The target is an OsmC family peroxiredoxin from Bacteroidota, possibly a single domain of the protein, and the binder is a 92-residue minibinder. All structures and binding effects described here come from prediction, not from experiment.

Target sequence: MKRNATAVWNGTGKEGKGNLTTQSTVLNKTQYSFGSRFEEGVGTNPEELMAAAHAGCFTMKLTFVLNAAGFTPDEINTTCSITLDWMLL

Starting design: LPEIPFTFELDENGNVIKVTIEEKDLDDSSLADRLKDKNIQKQIIDAYASHVKIIHLIFKSLGADVRIELINNITVKGEKVRLVFNAYRVKQ

Modelled complex:
Amino acid sequence: MKRNATAVWNGTGKEGKGNLTTQSTVLNKTQYSFGSRFEEGVGTNPEELMAAAHAGCFTMKLTFVLNAAGFTPDEINTTCSITLDWMLL
Amino acid sequence: LPEIPFTFELDENGNVIKVTIEEKDLDDSSLADRLKDKNIQKQIIDAYASHVKIIHLIFKSLGADVRIELINNITVKGEKVRLVFNAYRVKQ
Repeated sequence: MKRNATAVWNGTGKEGKGNLTTQSTVLNKTQYSFGSRFEEGVGTNPEELMAAAHAGCFTMKLTFVLNAAGFTPDEINTTCSITLDWMLL
Repeated sequence: LPEIPFTFELDENGNVIKVTIEEKDLDDSSLADRLKDKNIQKQIIDAYASHVKIIHLIFKSLGADVRIELINNITVKGEKVRLVFNAYRVKQ
């Protein structure tokens, strides 16, 4: 099964703007920028999207591991936090 | 709430070089005791470590070091346990 996503960026790294579109259109030309990544700017960012993907994948894996061990969880609530320390910018 | 903290120390390439598992405020919880099973913990550790390496390498390629926290609140038939994972690079 194929899943796709597209990123489009215009302009310089600090002054430009980008958007993201996923196949499902959960993201649909959704804005991201230097401001949304490193400041208080409006939009999404790759960091929160990666945190969401990690949390989602891990929560499903955890459920399967628990099911195989004989547990049936009523709920798993997973929060992923990614903290960046910029060494080269 | 019973809590099982996992600490993952990473090398510069995001490989896990040490895992420390601690128990905090753990009462005689049936769910928490069953989650100490080595086979369950190994599968969870391997899954988390694989994700962490990928995330580390992606952000390293972008010029960033990362710390990754994952907090899992698990409820099974009214019993609750929290698994807390932290991964960070250590100086070698």

The binder's third strand pairs, backbone to backbone, with the target strand running from Asp74 to Asp85. Alongside, its second helix lies against a target helix: binder Ile44, Tyr48, His51, Ile55 and Phe59 cover a largely nonpolar stripe of target Met50, His54, Phe58 and Leu62. Binder Leu70, Asn72 and Ile74 reach the same stripe from the strand. Each variant is compared with the template, the best design so far.

## Variant 1

Per the model, I44M/A64K/E69L probably leaves recognition of the target intact. Binder Met44 keeps target Leu62 but lets go of Phe58. Lys64 rests against target Trp86 as alanine did, and Leu69 retains the main-chain bond to target Ser81, which needs no particular side chain. The starting design remains the template.

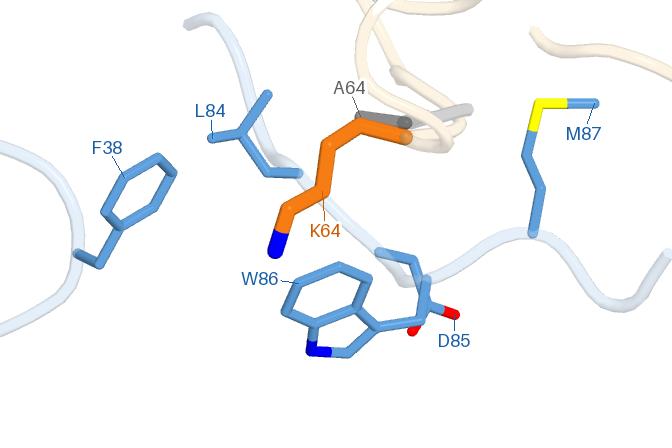
A64K near target Leu84 and Trp86, with the old side chain gray, the new one orange and target residues blue. Dashes in these pictures mark polar contacts in a single prediction; only those that persist from model to model count as bonds in the text.

## Variant 2

Put simply, L62E/L70Q/T75S is predicted to make the binder stick more tightly. Binder Leu62 only grazed target Arg37 and Trp86, whereas Glu62 forms a salt bridge with Arg37. Gln70 adds a hydrogen bond to target His54 while still touching Phe58, Thr78 and Cys80, and Ser75 preserves the strand pairing. Either new polar contact could explain the gain. All three mutations enter the template.

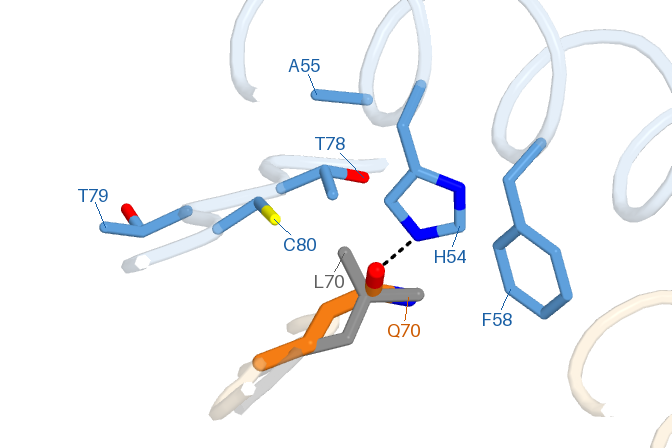
L70Q among target His54, Phe58, Thr78 and Cys80.

## Variant 3

Introduced into the binder, A64S/K77E/F85Y gives a predicted affinity that is conserved. Binder Ser64 loosens the contact with target Trp86, but Tyr85 still offers an aromatic ring to target Phe58. Glu77 keeps its backbone bond to target Asp74 despite the charge reversal. The template stands.

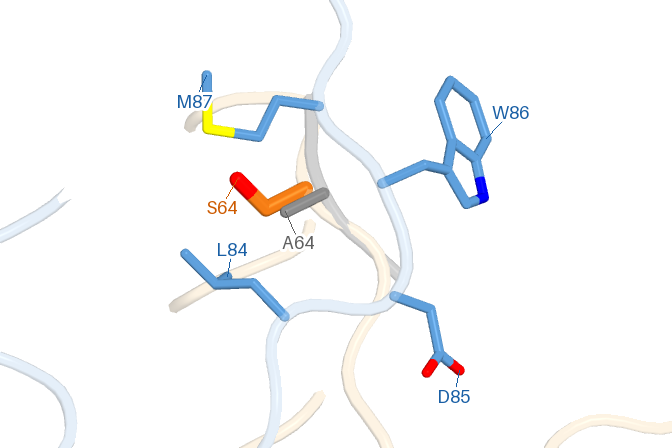
A64S beside target Leu84 and Trp86.

## Variant 4

According to the model, F59I/R67G/K77E probably impairs recognition severely. Binder Phe59 spanned target Glu47, Met50, Ile82 and Leu84; the shorter, branched isoleucine reaches only Met50 and Leu84. Gly67 still pairs with target Thr83, but glycine's flexibility may weaken the strand. K77E was tolerated before, so suspicion falls on the other two. None is kept.

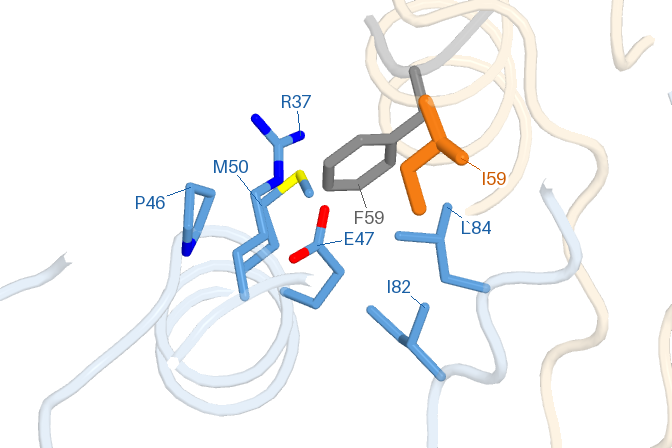
F59I facing target Glu47, Met50, Ile82 and Leu84.

## Variant 5

In short, F59K/A64P/F85N is expected to make the binder stick far less tightly. Binder Lys59 gains a salt bridge to target Glu47, but sits near the like-charged Arg37 and abandons Ile82 and Leu84. Asn85 loses target Phe58. Pro64 touches target Leu84 and Trp86, though it may strain the start of the binder strand. The causes cannot be separated, and the template is unchanged.

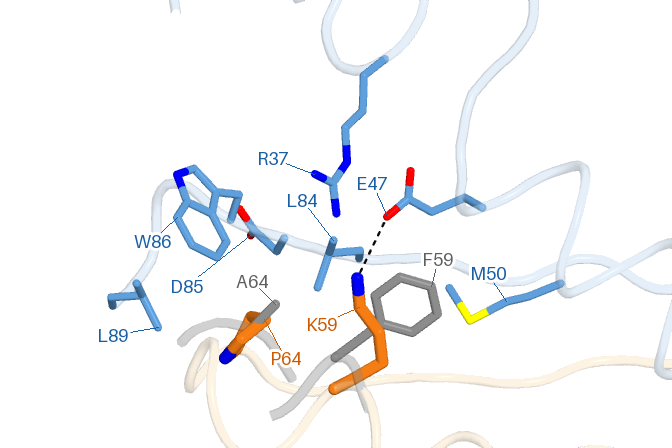
F59K and A64P with target Arg37, Glu47, Met50, Leu84 and Trp86.

## Variant 6

With R34E/D65L/R89M, the computed affinity holds steady. Binder Glu34 stays against target Ala69 and Phe71 without arginine's hydrogen bond to the Ala69 backbone. Leu65 keeps pairing with target Asp85 and adds a contact with Leu88, while position 89 has no lasting contact before or after. These peripheral changes seem to matter little and are set aside.

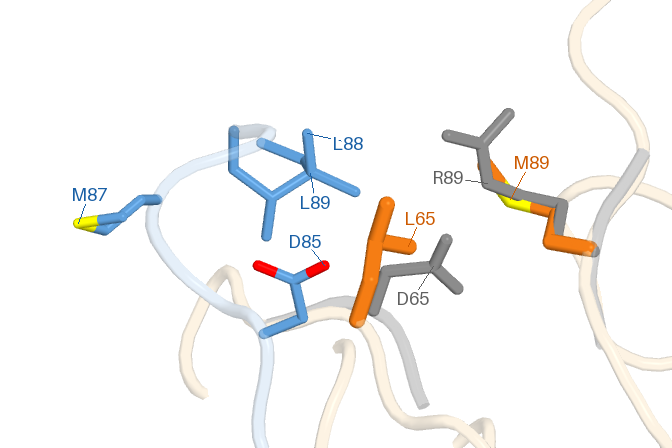
D65L and R89M near target Asp85, Met87 and Leu88.

## Variant 7

Per the model, E69K/I74P/L83Q probably damages recognition badly. Binder Ile74 lay among target Leu62, Leu66 and Ile76; proline retains only Ile76 and lacks the amide hydrogen a regular strand uses. Gln83 all but loses target Leu62, while Lys69 keeps its backbone bond to target Ser81. Uncovering this nonpolar patch is a likely cause. The template stays.

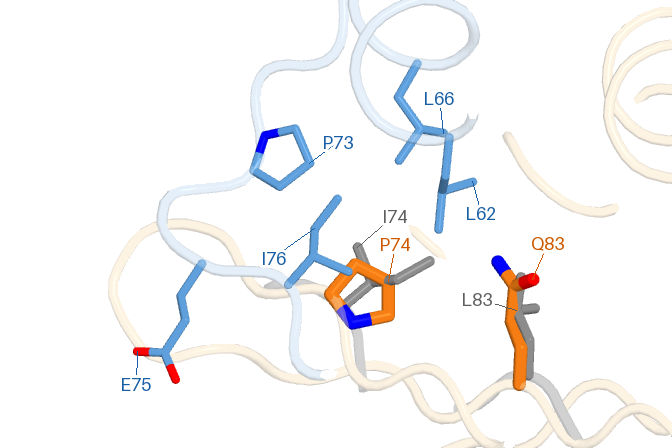
I74P and L83Q by target Leu62, Leu66 and Ile76.

## Variant 8

Put simply, F59K/N72Q/F85Y leaves the binder sticking about as before in the prediction. Binder Gln72 loses target Leu62 but preserves the hydrogen bond to Thr78, and Tyr85 holds target Phe58. Lys59 again bridges to target Glu47 close to Arg37. Lysine can evidently be accommodated here, which points toward A64P or F85N in variant 5. Nothing is carried forward.

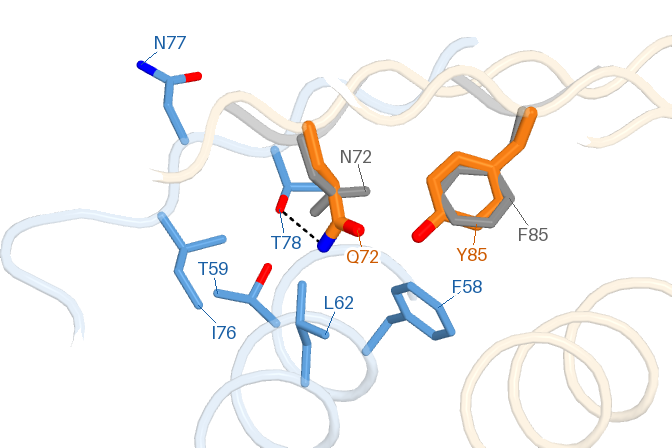
N72Q and F85Y around target Phe58, Leu62 and Thr78.

## Variant 9

Introduced together, F59K/E62D/N72Y gives a predicted affinity that is heavily compromised. Binder Tyr72 extends to target Ile76 but gives up the Thr78 hydrogen bond that both asparagine and glutamine made. Asp62 still bridges to target Arg37, yet lies near the acidic Glu47. Lys59 behaves much as in variant 8, so the lost bond, tyrosine's bulk or the shorter acid is the likelier problem. The template is retained.

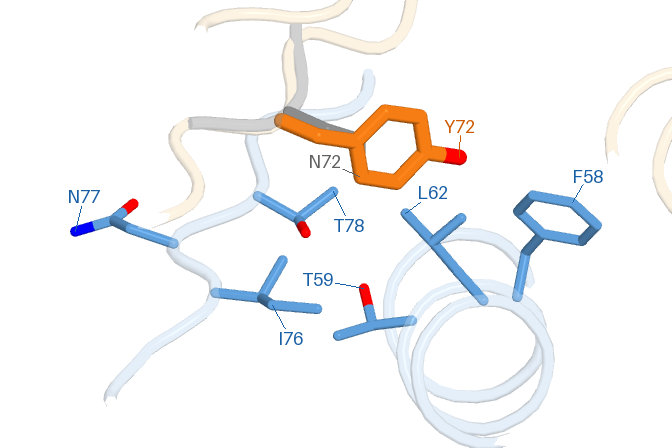
N72Y among target Phe58, Leu62, Ile76 and Thr78.

## Variant 10

The model suggests that F59L/R67M/S75R preserves recognition. Binder Leu59 covers most of the phenylalanine's patch, missing target Ile82, and Met67 continues to pair with target Thr83. Arg75 forms salt bridges with target Asp74 and Glu75 for no net benefit, perhaps because exposed ion pairs compete with water. The template does not change.

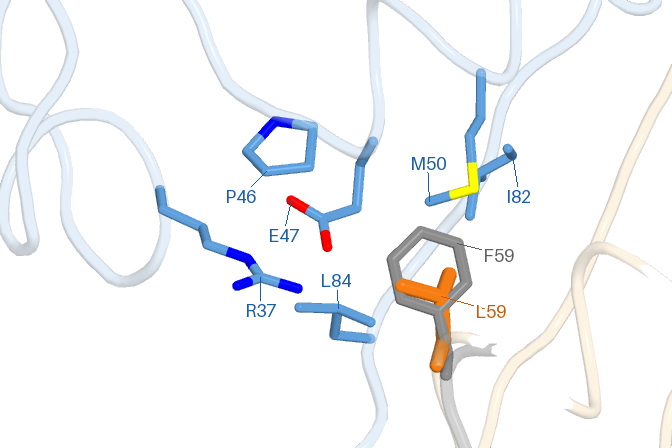
F59L facing target Glu47, Met50, Ile82 and Leu84.

## Variant 11

Plainly put, E62R/R67Q/I68S is predicted to loosen the binder's grip greatly. Binder Arg62 replaces the salt bridge to target Arg37 with a likely repulsion. Gln67 keeps the bond to target Thr83. Ile68 hardly touched the target, so any harm from serine may come through the binder's own fold. All three are dropped.

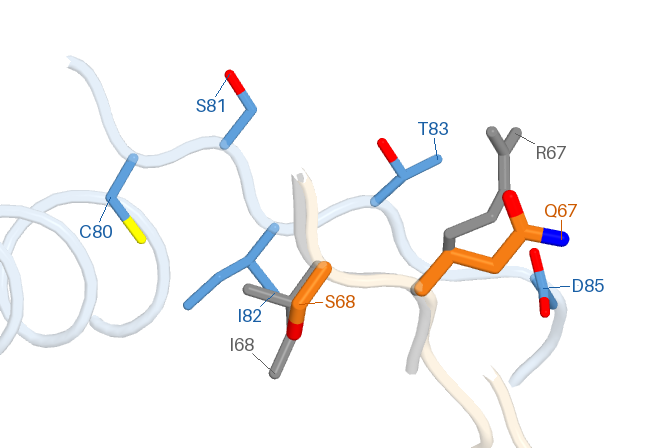
R67Q and I68S along target Ser81, Ile82 and Thr83.

## Variant 12

With Q70R/V76I/K77R, modelled affinity falls steeply. Binder Arg70 still hydrogen-bonds to target His54 but loses Cys80. Ile76 keeps target Phe71 and Pro73, and Arg77 keeps its backbone bond to target Asp74. The contacts do not explain so large a drop, though a long cation may fit poorly beside target Phe58. The template stands.

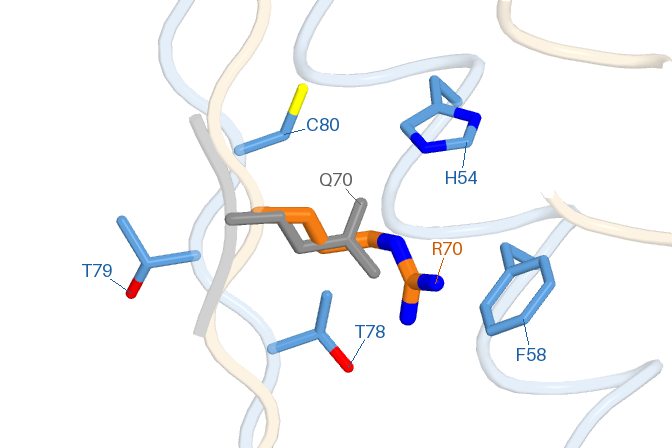
Q70R among target His54, Phe58, Thr78 and Cys80.

## Variant 13

Per the model, E62N/G63R/A64I probably leaves recognition much the same. Binder Asn62 gives up the salt bridge to target Arg37. Arg63, like glycine, only brushes the target's end, and Ile64 trades target Trp86 for Phe38. Either the bridge is dispensable or the new contact compensates; in variant 11, adding repulsion may have mattered more than losing attraction. These mutations are not adopted.

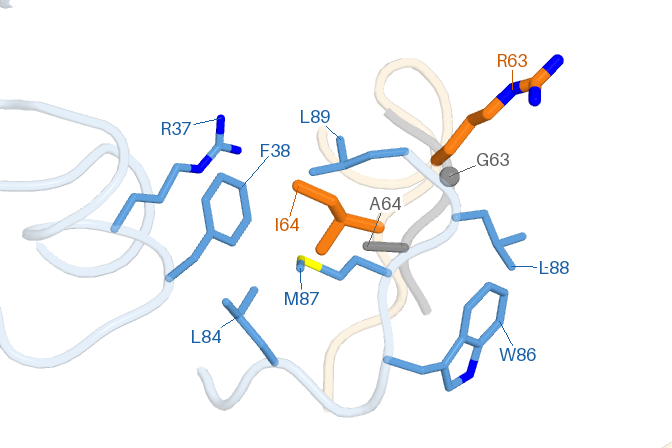
A64I and G63R near target Arg37, Phe38, Trp86 and Met87.

## Variant 14

Put simply, A64E/R67A/N73D is expected to make the binder stick less tightly. Binder Glu64 shifts from target Trp86 to Leu84, placing a charge by a nonpolar side chain. Ala67 and Asp73 keep their backbone bonds to target Thr83 and Asn77, although both are weaker strand formers than many residues. No single cause stands out, and the template stays.

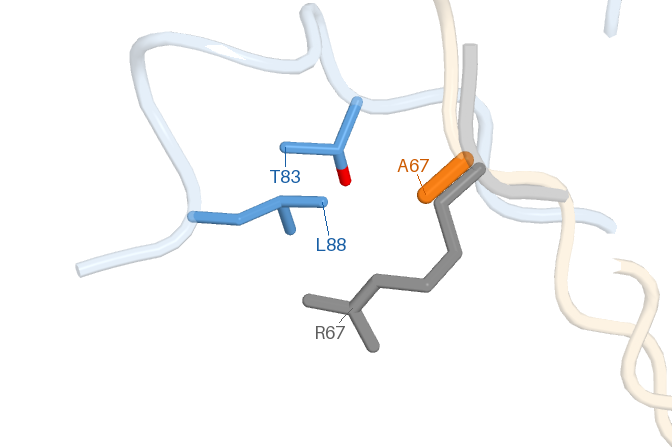
R67A beside target Thr83 and Leu88.

## Variant 15

Introduced into the binder, R67K/Q70T/N73D gives a predicted affinity that is improved. Binder Thr70 keeps the hydrogen bond to target His54 and nestles against it, releasing Phe58, Thr78 and Cys80. Threonine's preference for strands may offset the smaller footprint. Lys67 and Asp73 preserve the pairing, and binder Gly78 gains a backbone bond to target Asp74. N73D's presence here makes it an unlikely sole culprit in variant 14. This becomes the template.

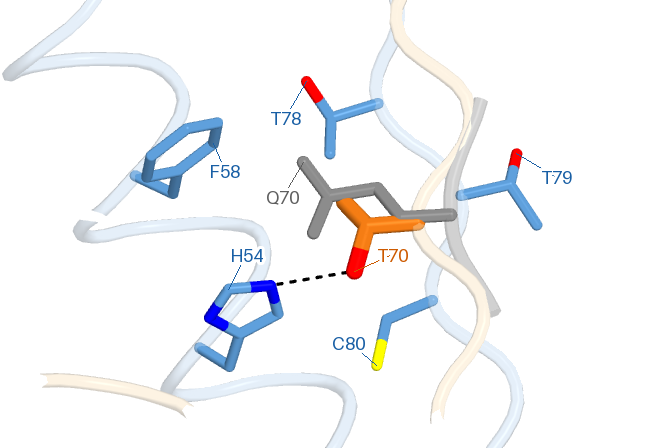
Q70T among target His54, Phe58, Thr78 and Cys80.

## Variant 16

According to the model, L35D/F59L/D65E probably leaves recognition intact. Binder Asp35 loses leucine's faint contact with target Leu66 and Phe71, and Glu65 still pairs with target Asp85. Leu59 now touches only target Met50, again suggesting that the full aromatic footprint is not essential. The template is kept.

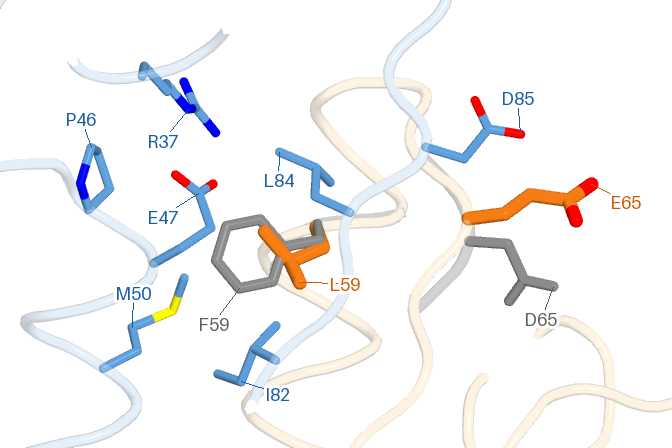
F59L and D65E with target Met50, Leu84 and Asp85.

## The resulting design

The best design overall is variant 15, which carries L62E/R67K/L70T/N73D/T75S relative to the start. It is predicted to bind better than the starting design, with a confidently modelled interface.

Final sequence: LPEIPFTFELDENGNVIKVTIEEKDLDDSSLADRLKDKNIQKQIIDAYASHVKIIHLIFKSEGADVKIETINDISVKGEKVRLVFNAYRVKQ

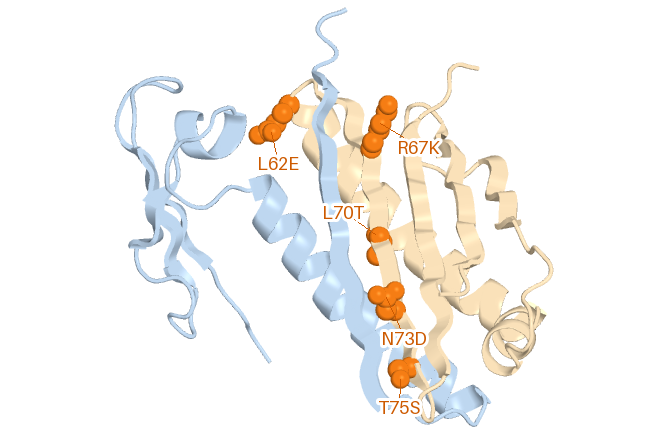
The final complex, with the target pale blue, the binder pale orange and side chains that differ from the start as orange spheres.

## What the target wants

Because mutations always come in groups, preferences at single positions are inferences. The predictions favor a binder strand paired along target Asp74 to Asp85, beside a helix whose Ile44, Tyr48, His51, Ile55 and Phe59 cover the target's nonpolar stripe. Binder position 74 suits a branched hydrophobe against target Leu66 and Ile76, and position 85 an aromatic ring against target Phe58. Position 59 accepts leucine, and in one setting lysine, in place of phenylalanine.

Among polar contacts, the predictions favor threonine or glutamine at binder 70 for target His54, and an amide at 72 for target Thr78. Glutamate at 62 suits target Arg37, though its salt bridge is not indispensable. Binder positions 65, 69 and 75, which pair through the backbone, tolerate varied side chains, and 67 does well with lysine, arginine or methionine.

The features to avoid, each seen only in variants with much weaker predicted binding, are proline or glycine substitutions in the binder's pairing strand, arginine at 62 or 70, tyrosine at 72, and small or polar replacements for the hydrophobes at 68, 83 and 85.